User: The target is Immunity protein 53 from Pseudomonadota: MKQFNSLSELLNNSHYLNHNEWIYTNLDLWHQNPNDCIFYYITDDYINNLNDDEVYLDDEGLEMPIAVQSLNLGSFLIIGEIAYIYDKNDKNIDKTIDEINHYREFDGFL
The starting nanobody, numbered sequentially, is: QVQLVESGGGLVQAGGSLRLSCAASGLRVIFDAVGWFRQAPGKEREFVAAINAKGGTDYADSVKGRFTISRDNSKNTQYLQMNSLKPEDTAVYYCAASRARSPLLLGLFDYWGQGTQVTVSS

In silico complex, binder last:
């Protein structure tokens, strides 16, 4: 799994990641201050290769690595969605944050 | 890995009905959208119907009122009920899936089945 210490770091690396894989973050912290969030790239293959004692079920009923359980991660967006929104907003971070929030709430764009 | 297998295609007379099924594995039902596309000989693949994880549906204008998409998340299966079939509906029908919330808006249907033939005779 990979860790990105800011949305900017994630966005700068998004072209090297599998666009159909999920990004996870602390969703409560995202709603408070997106600039403080840490983003985790955890592939389905990584999770599927864990032993039964290395996973927990999260609040959505998804198997997740026990190693990240204390971080209170939630499913944020897939890489493809994040990259699309970033490019759509001319790679402007603040506009990208606003559009991510709208997209996650309304399944559509401003 | 997402895998999609279609069934239920065949030959039917105009005005008849068919129900297509798509069995899926590797979908996360909370976030994944599923749908159907079709391709007639010599034509581009076109959108038919989609249903998102929240149950929201979308249809091509040419099939509205005749086709109904549904999903059974406990079986990881989606269905396309096709009623009042016309010869113009003759095509290979492809099951499609996306992990995106709004794949039609983003153009992000990346998982495809092999297709099932539907032939509507006059």
């Amino acid at each position: 799994m990979k860790q990105f210490n800011s949305l900017s770091e994630l966005l700068n690396n998004s072209h090297y990641l599998n666009h159909n894989e999920w990004i996870y973050t602390n969703l409560d912290l995202w709603h408070q201050n997106p600039n403080d969030c840490i983003f985790y790239y955890i592939t389905d293959d990584y999770i599927n290769n864990l032993n039964d004692d290395e996973v927990y079920l999260d609040d959505e009923g998804l198997e997740m690595p026990i190693a990240v359980q204390s971080l209170n991660l939630g499913s944020f967006l897939i890489i493809g969605e994040i990259a699309y929104i970033y490019d759509k907003n001319d790679k402007n971070i603040d506009k990208t944050i606003d559009e991510i929030n709208h997209y996650r709430e309304f399944d559509g764009f401003l | 890995q997402v895998q999609l297998v279609e069934s239920g295609g065949g030959l039917v007379q105009a005005g008849g009905s068919l129900r297509l099924s798509c069995a899926a594995s590797g979908l996360r039902v909370i976030f994944d959208a599923v749908g159907w596309f079709r391709q007639a000989p010599g034509k581009e693949r076109e959108f038919v119907a989609a249903i998102n994880a929240k149950g929201g549906t979308d249809y091509a204008d040419s099939v509205k009122g005749r086709f109904t998409i549904s999903r059974d998340n406990s079986k990881n299966t989606q269905y396309l009920q096709m009623n009042s079939l016309k010869p113009e509906d003759t095509a290979v029908y492809y099951c499609a899936a996306s992990r995106a919330r709004s794949p039609l808006l983003l153009g992000l249907f990346d998982y495809w089945g092999q297709g099932t033939q539907v032939t509507v005779s006059s």

Model: All structures and binding effects here are computed predictions, not measurements.

User: With V29F/K54R, would you predict a stronger or weaker binder?

Model: Stronger. In CDR1, F29 rests against target D44, where valine had no steady contact. In CDR2, R54 keeps lysine's salt bridge to target D107 and adds packing, plausibly through its broader charged group. Either mutation could be responsible, and both enter the parent sequence.

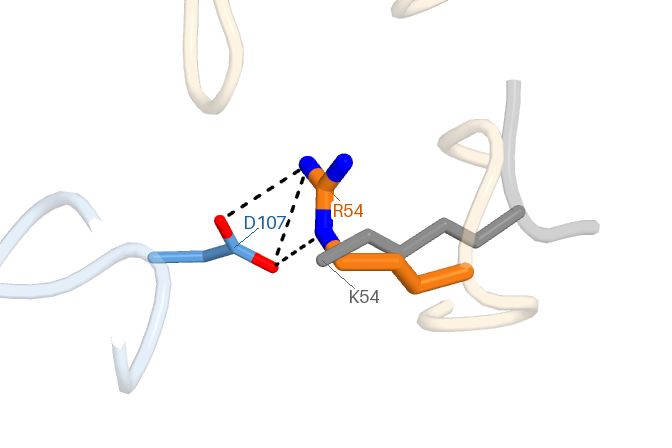
K54R beside target D107, with the old side chain gray, the new one orange and target residues blue. In every panel, a dashed line is a polar contact in that particular model; the text counts only contacts that most of the models share.

User: How does A100G/D110S look for binding?

Model: Very poor: predicted binding deteriorates sharply, with no reliable pose. In the parent's CDR3, A100 touches target E81, while D110 contacts target H19 and N20. Glycine may loosen the loop, but the two effects cannot be separated.

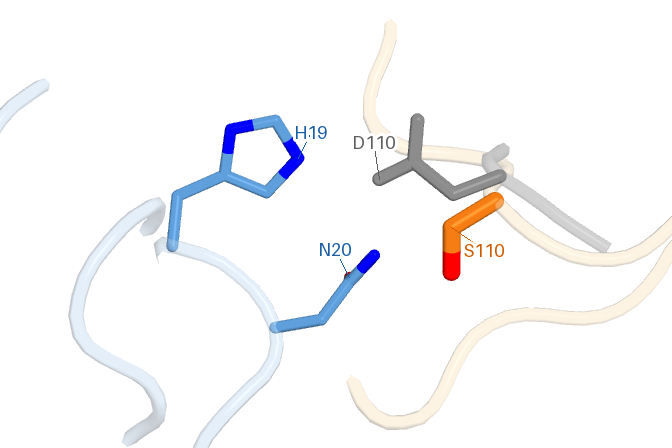
D110S overlaid on the parent's pose, near target H19 and N20.

User: What's the binding outcome of D32L/R99L?

Model: No meaningful predicted shift, so the parent stays. CDR3's R99 gives up salt bridges to target E21 and D44 and a hydrogen bond to N20, while its replacement still touches target I78. CDR1's L32 newly meets target W22. Hydrophobic contact may offset the polar losses.

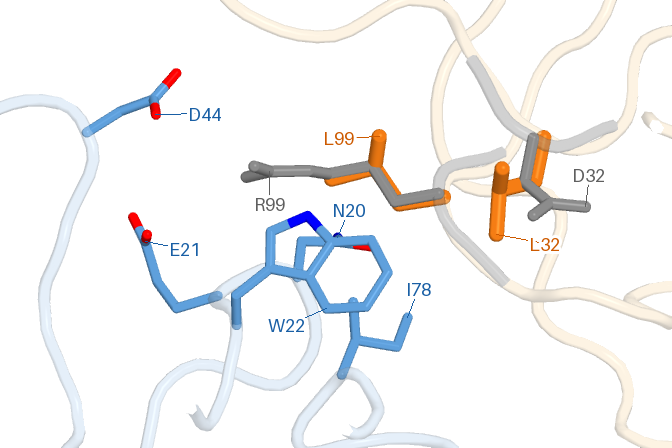
R99L and D32L with target N20, E21, W22, D44 and I78.

User: Is binding better after A33S, or not?

Model: Better, yes, as modelled, and S33 joins the parent sequence. Neither side chain at this CDR1 position steadily touches the target, so contacts don't explain the gain.

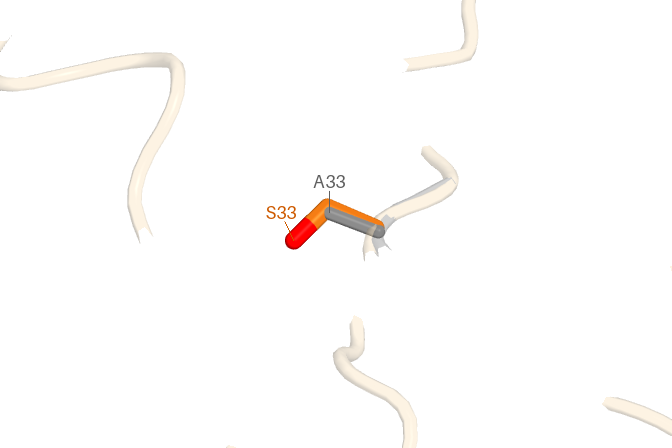
A33S, with no target residue close enough to draw.

User: Would R54P/D110Q make a stronger or weaker binder?

Model: Far weaker by prediction, with no dependable pose. Proline cannot keep R54's salt bridge to target D107, and glutamine may disturb D110's hydrogen bonds to target H19 and N20. Either could contribute.

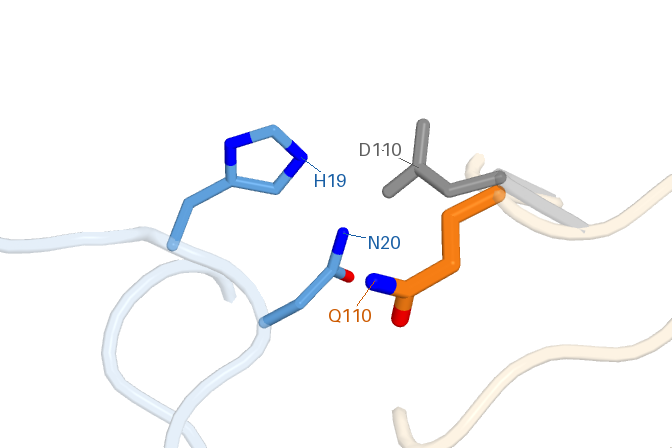
D110Q overlaid on the parent's pose, near target H19 and N20.

User: How does S102T/L106K/D110K look?

Model: Poor; computed binding deteriorates. All three lie in CDR3. T102 keeps the backbone hydrogen bond to target Y103 but loses the bond to target D107. K106 abandons leucine's contacts with target E81, Y84, Y103 and F109, a largely aromatic patch that may disfavor charge. K110 touches target N20 without aspartate's hydrogen bonds.

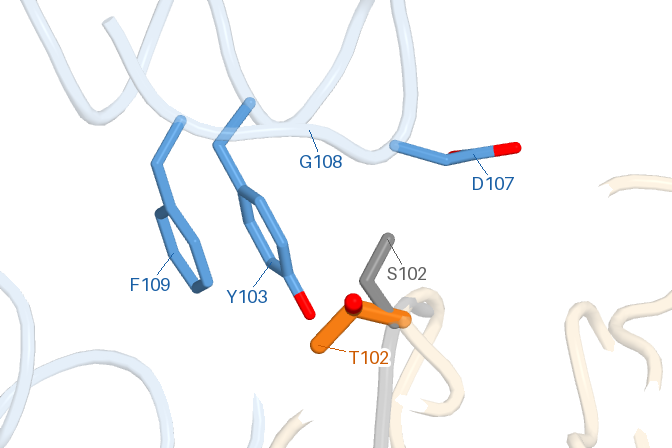
S102T with target Y103, D107, G108 and F109.

User: What's the outcome of D32L alone?

Model: A reduction in predicted binding, although L32 again reaches target W22 and binder R54 gains backbone hydrogen bonds to the target. These contacts don't explain the drop. R99L may have compensated earlier, though that design also lacked S33.

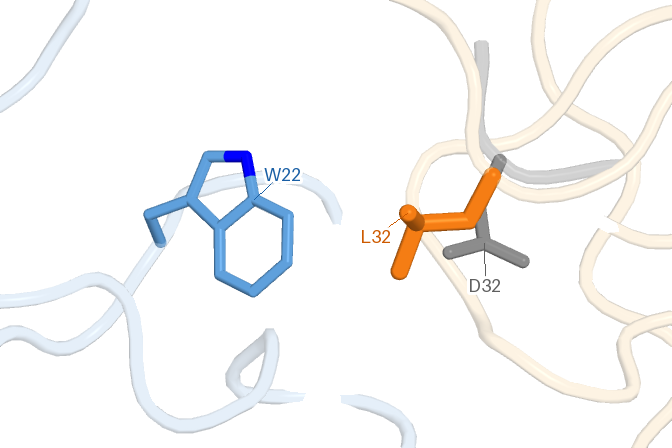
D32L beside target W22.

User: Is binding better after L108R?

Model: No, it's predicted to be worse. This CDR3 leucine lies against target G80 and E81. Arginine instead hydrogen-bonds to target N20, while binder L106 loses target Y103 and binder D110 loses its bond to target H19. The new polar contact apparently cannot repay those losses.

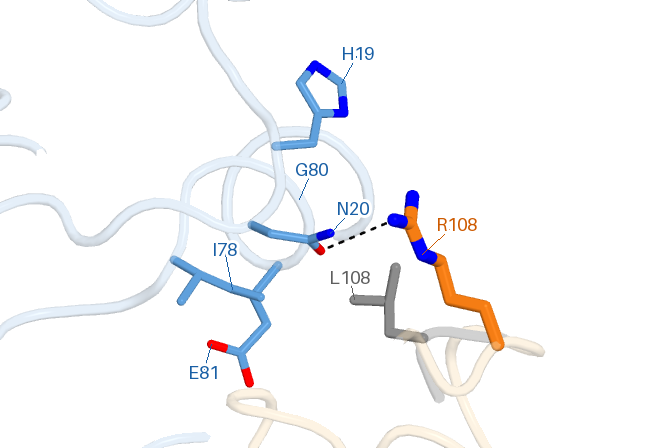
L108R with target H19, N20, I78, G80 and E81.

User: Would you call the L105W design stronger or weaker?

Model: Much weaker, according to the prediction, and no convincing pose emerges. CDR3's L105 sits against target F109, where tryptophan may be too bulky.

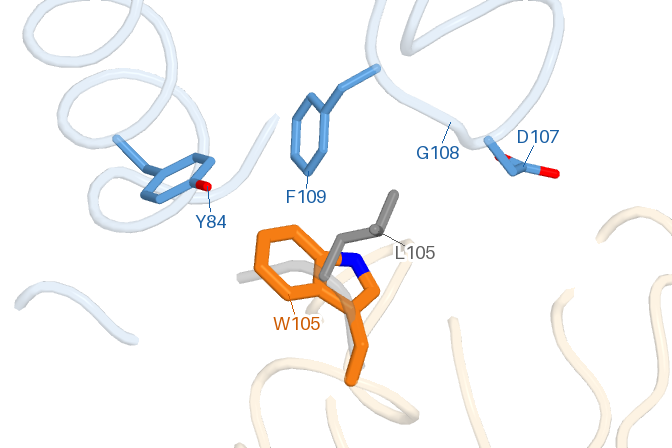
L105W with target Y84, D107, G108 and F109.

User: How does L106Y/Y111D look for binding?

Model: Poor; modelled binding declines. Y106 retains none of leucine's contacts with target E81, Y84, Y103 and F109, perhaps because its rigid ring fits badly. Binder Y111 only grazed target N20, and aspartate makes no steady contact. Position 106 is the likelier cause, but it isn't isolated.

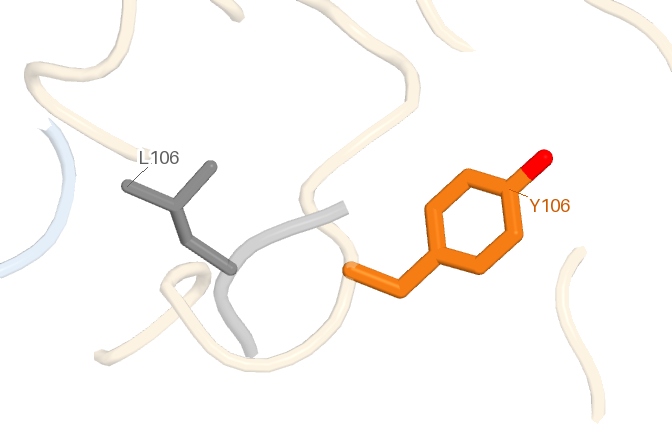
L106Y, with the old binder overlaid on the new pose and no target residue close enough to draw.

User: What's the binding outcome of L105F?

Model: A predicted reduction. Phenylalanine loses leucine's contact with target F109, and nearby binder S102 and L106 also lose contacts. Hydrophobicity alone seems insufficient here; leucine's branched shape may matter.

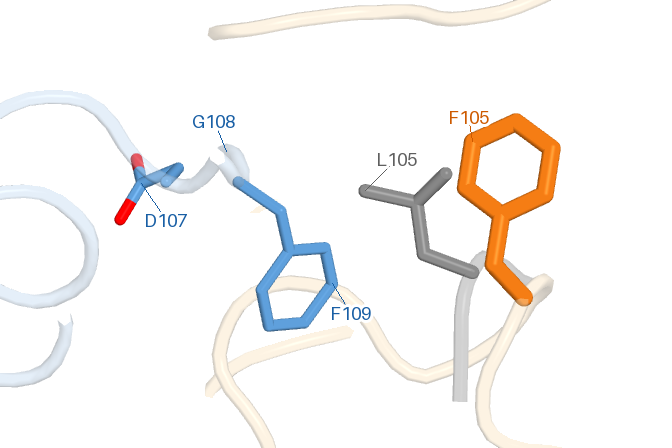
L105F with target D107, G108 and F109.

User: Is binding better after S102M, or not?

Model: Not better; it's computed to be worse. Methionine keeps the backbone bond to target Y103 and touches target D107 and G108, but serine's hydrogen bond to that aspartate's backbone disappears. Binder L106 also loses target Y103, suggesting that the longer side chain shifts the loop.

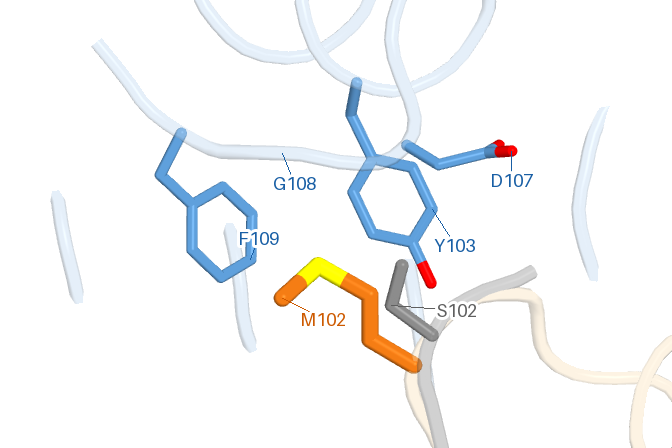
S102M with target Y103, D107, G108 and F109.

User: Would R54H/R101L/L105D give a stronger or weaker binder?

Model: A far weaker one is expected, with no trustworthy pose. Both arginines form salt bridges with target D107, and CDR3's R101 also packs against target Y103 and R104. The mutations remove both arginines and put a charge where leucine met target F109, so several causes are plausible.

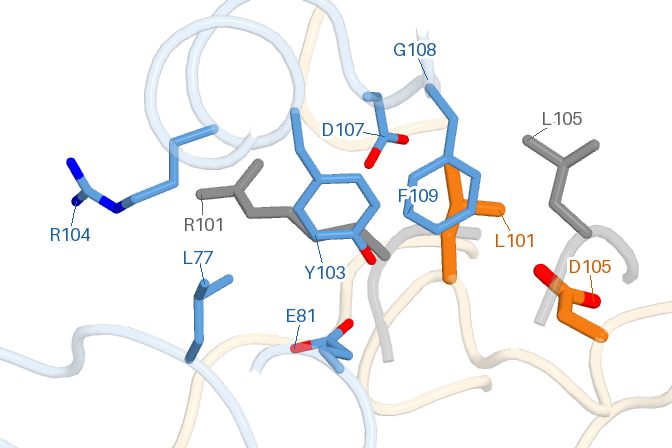
R101L and L105D with target L77, E81, Y103, R104, D107, G108 and F109.

User: How does D32L/R99L/D110G look?

Model: Promising: predicted binding improves, and all three enter the parent sequence. L99 trades arginine's salt bridges for purely hydrophobic contact with target W22 and I78. Binder F29 now also meets W22, which L32 only brushes. G110 gives up the bonds to target H19 and N20, and binder L106 leaves the interface. D32L/R99L was neutral before S33 arrived, so glycine may help by letting CDR3 resettle, though it is never tested alone.

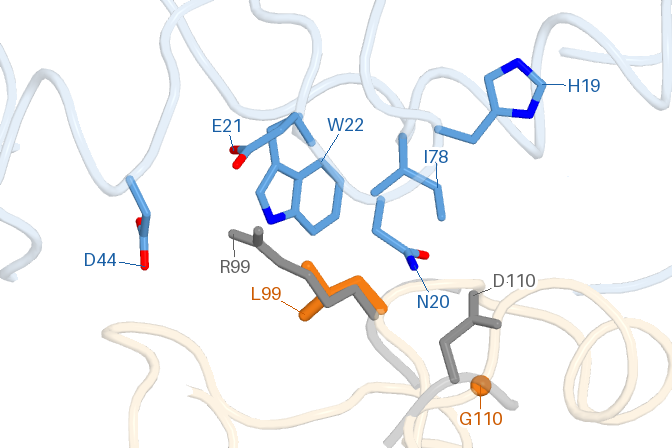
R99L and D110G with target H19, N20, E21, W22, D44 and I78.

User: What's the outcome of L105Y?

Model: A large reduction in computed binding. L105 now contacts both target Y84 and F109, and tyrosine holds neither. Binder F29 and S102 lose packing too. With all three aromatic replacements faring worse, this site appears to suit leucine's size and shape.

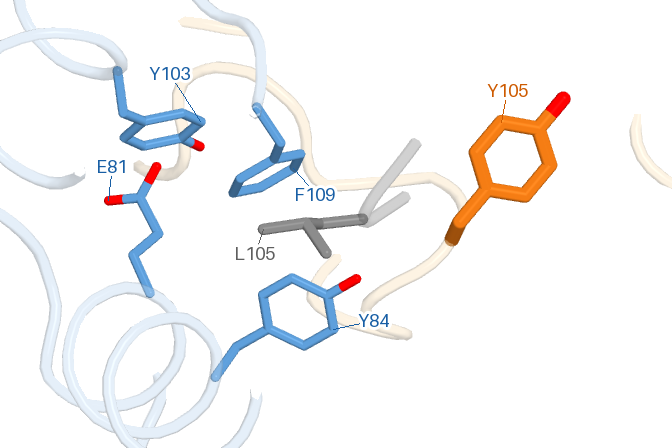
L105Y with target E81, Y84, Y103 and F109.

User: Is binding better after G56D/L106I/G107D?

Model: Not better; it's predicted to be about unchanged, so the parent stays. Binder positions 106 and 107 make no steady contact before or after. CDR2's D56 brings a like charge near target D107, while binder R54 gains contact with target F106, and these effects may cancel.

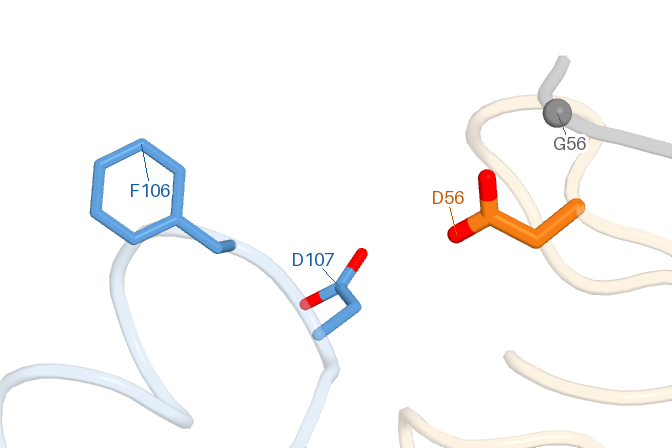
G56D near target F106 and D107.

User: With L27E/R54Y/S102D, is the binder stronger or weaker?

Model: Much weaker in the prediction, without a credible pose. CDR1's L27 only skims target D44, but glutamate could repel it. Tyrosine cannot replace R54's salt bridge to target D107, and D102 puts negative charge where serine met target Y103 and F109. Their individual effects are unresolved.

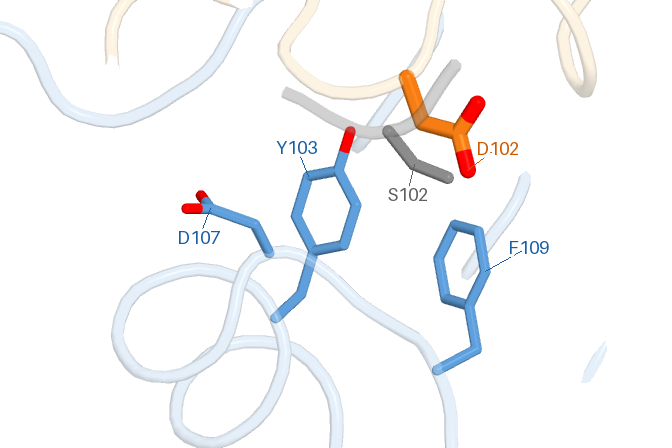
S102D with target Y103, D107 and F109.

User: Which design is best overall?

Model: The one carrying V29F/D32L/A33S/K54R/R99L/D110G, which has a confidently modelled interface and is predicted to bind far better than the start: QVQLVESGGGLVQAGGSLRLSCAASGLRFIFLSVGWFRQAPGKEREFVAAINARGGTDYADSVKGRFTISRDNSKNTQYLQMNSLKPEDTAVYYCAASLARSPLLLGLFGYWGQGTQVTVSS

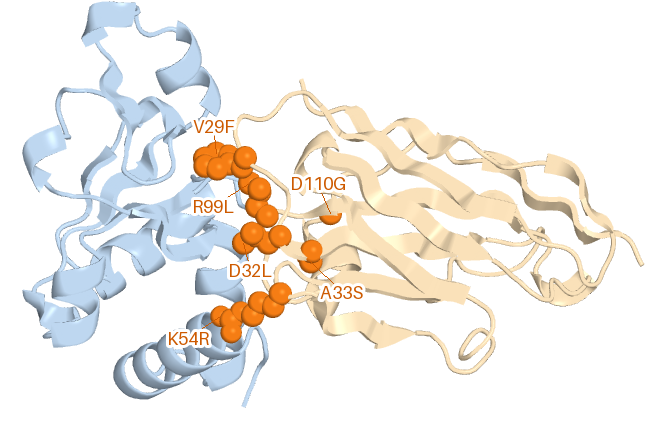
The final complex, with the target pale blue, the binder pale orange and side chains that differ from the start as orange spheres.

User: What does this target want from a binder?

Model: The predictions favor arginines at binder positions 54 and 101, pairing with target D107 and hydrogen-bonding to nearby backbone. Binder R28 adds a salt bridge to target D44.

They also favor hydrophobic cover: binder F29 and L99 against target W22 and neighboring L62 and I78, and leucines at 104, 105 and 108 against target Y84 and F109. Small residues suit binder positions 100 and 102, beside target E81 and Y103, while binder F109 and Y111 meet target N20. Serine is favored at 33 for unclear reasons, and glycine at 110 as part of a combination.

The predictions argue against aromatics at binder position 105, methionine at 102, arginine at 108 and D32L on its own. Every design that replaces R54 or R101 also fares far worse, though always alongside other mutations.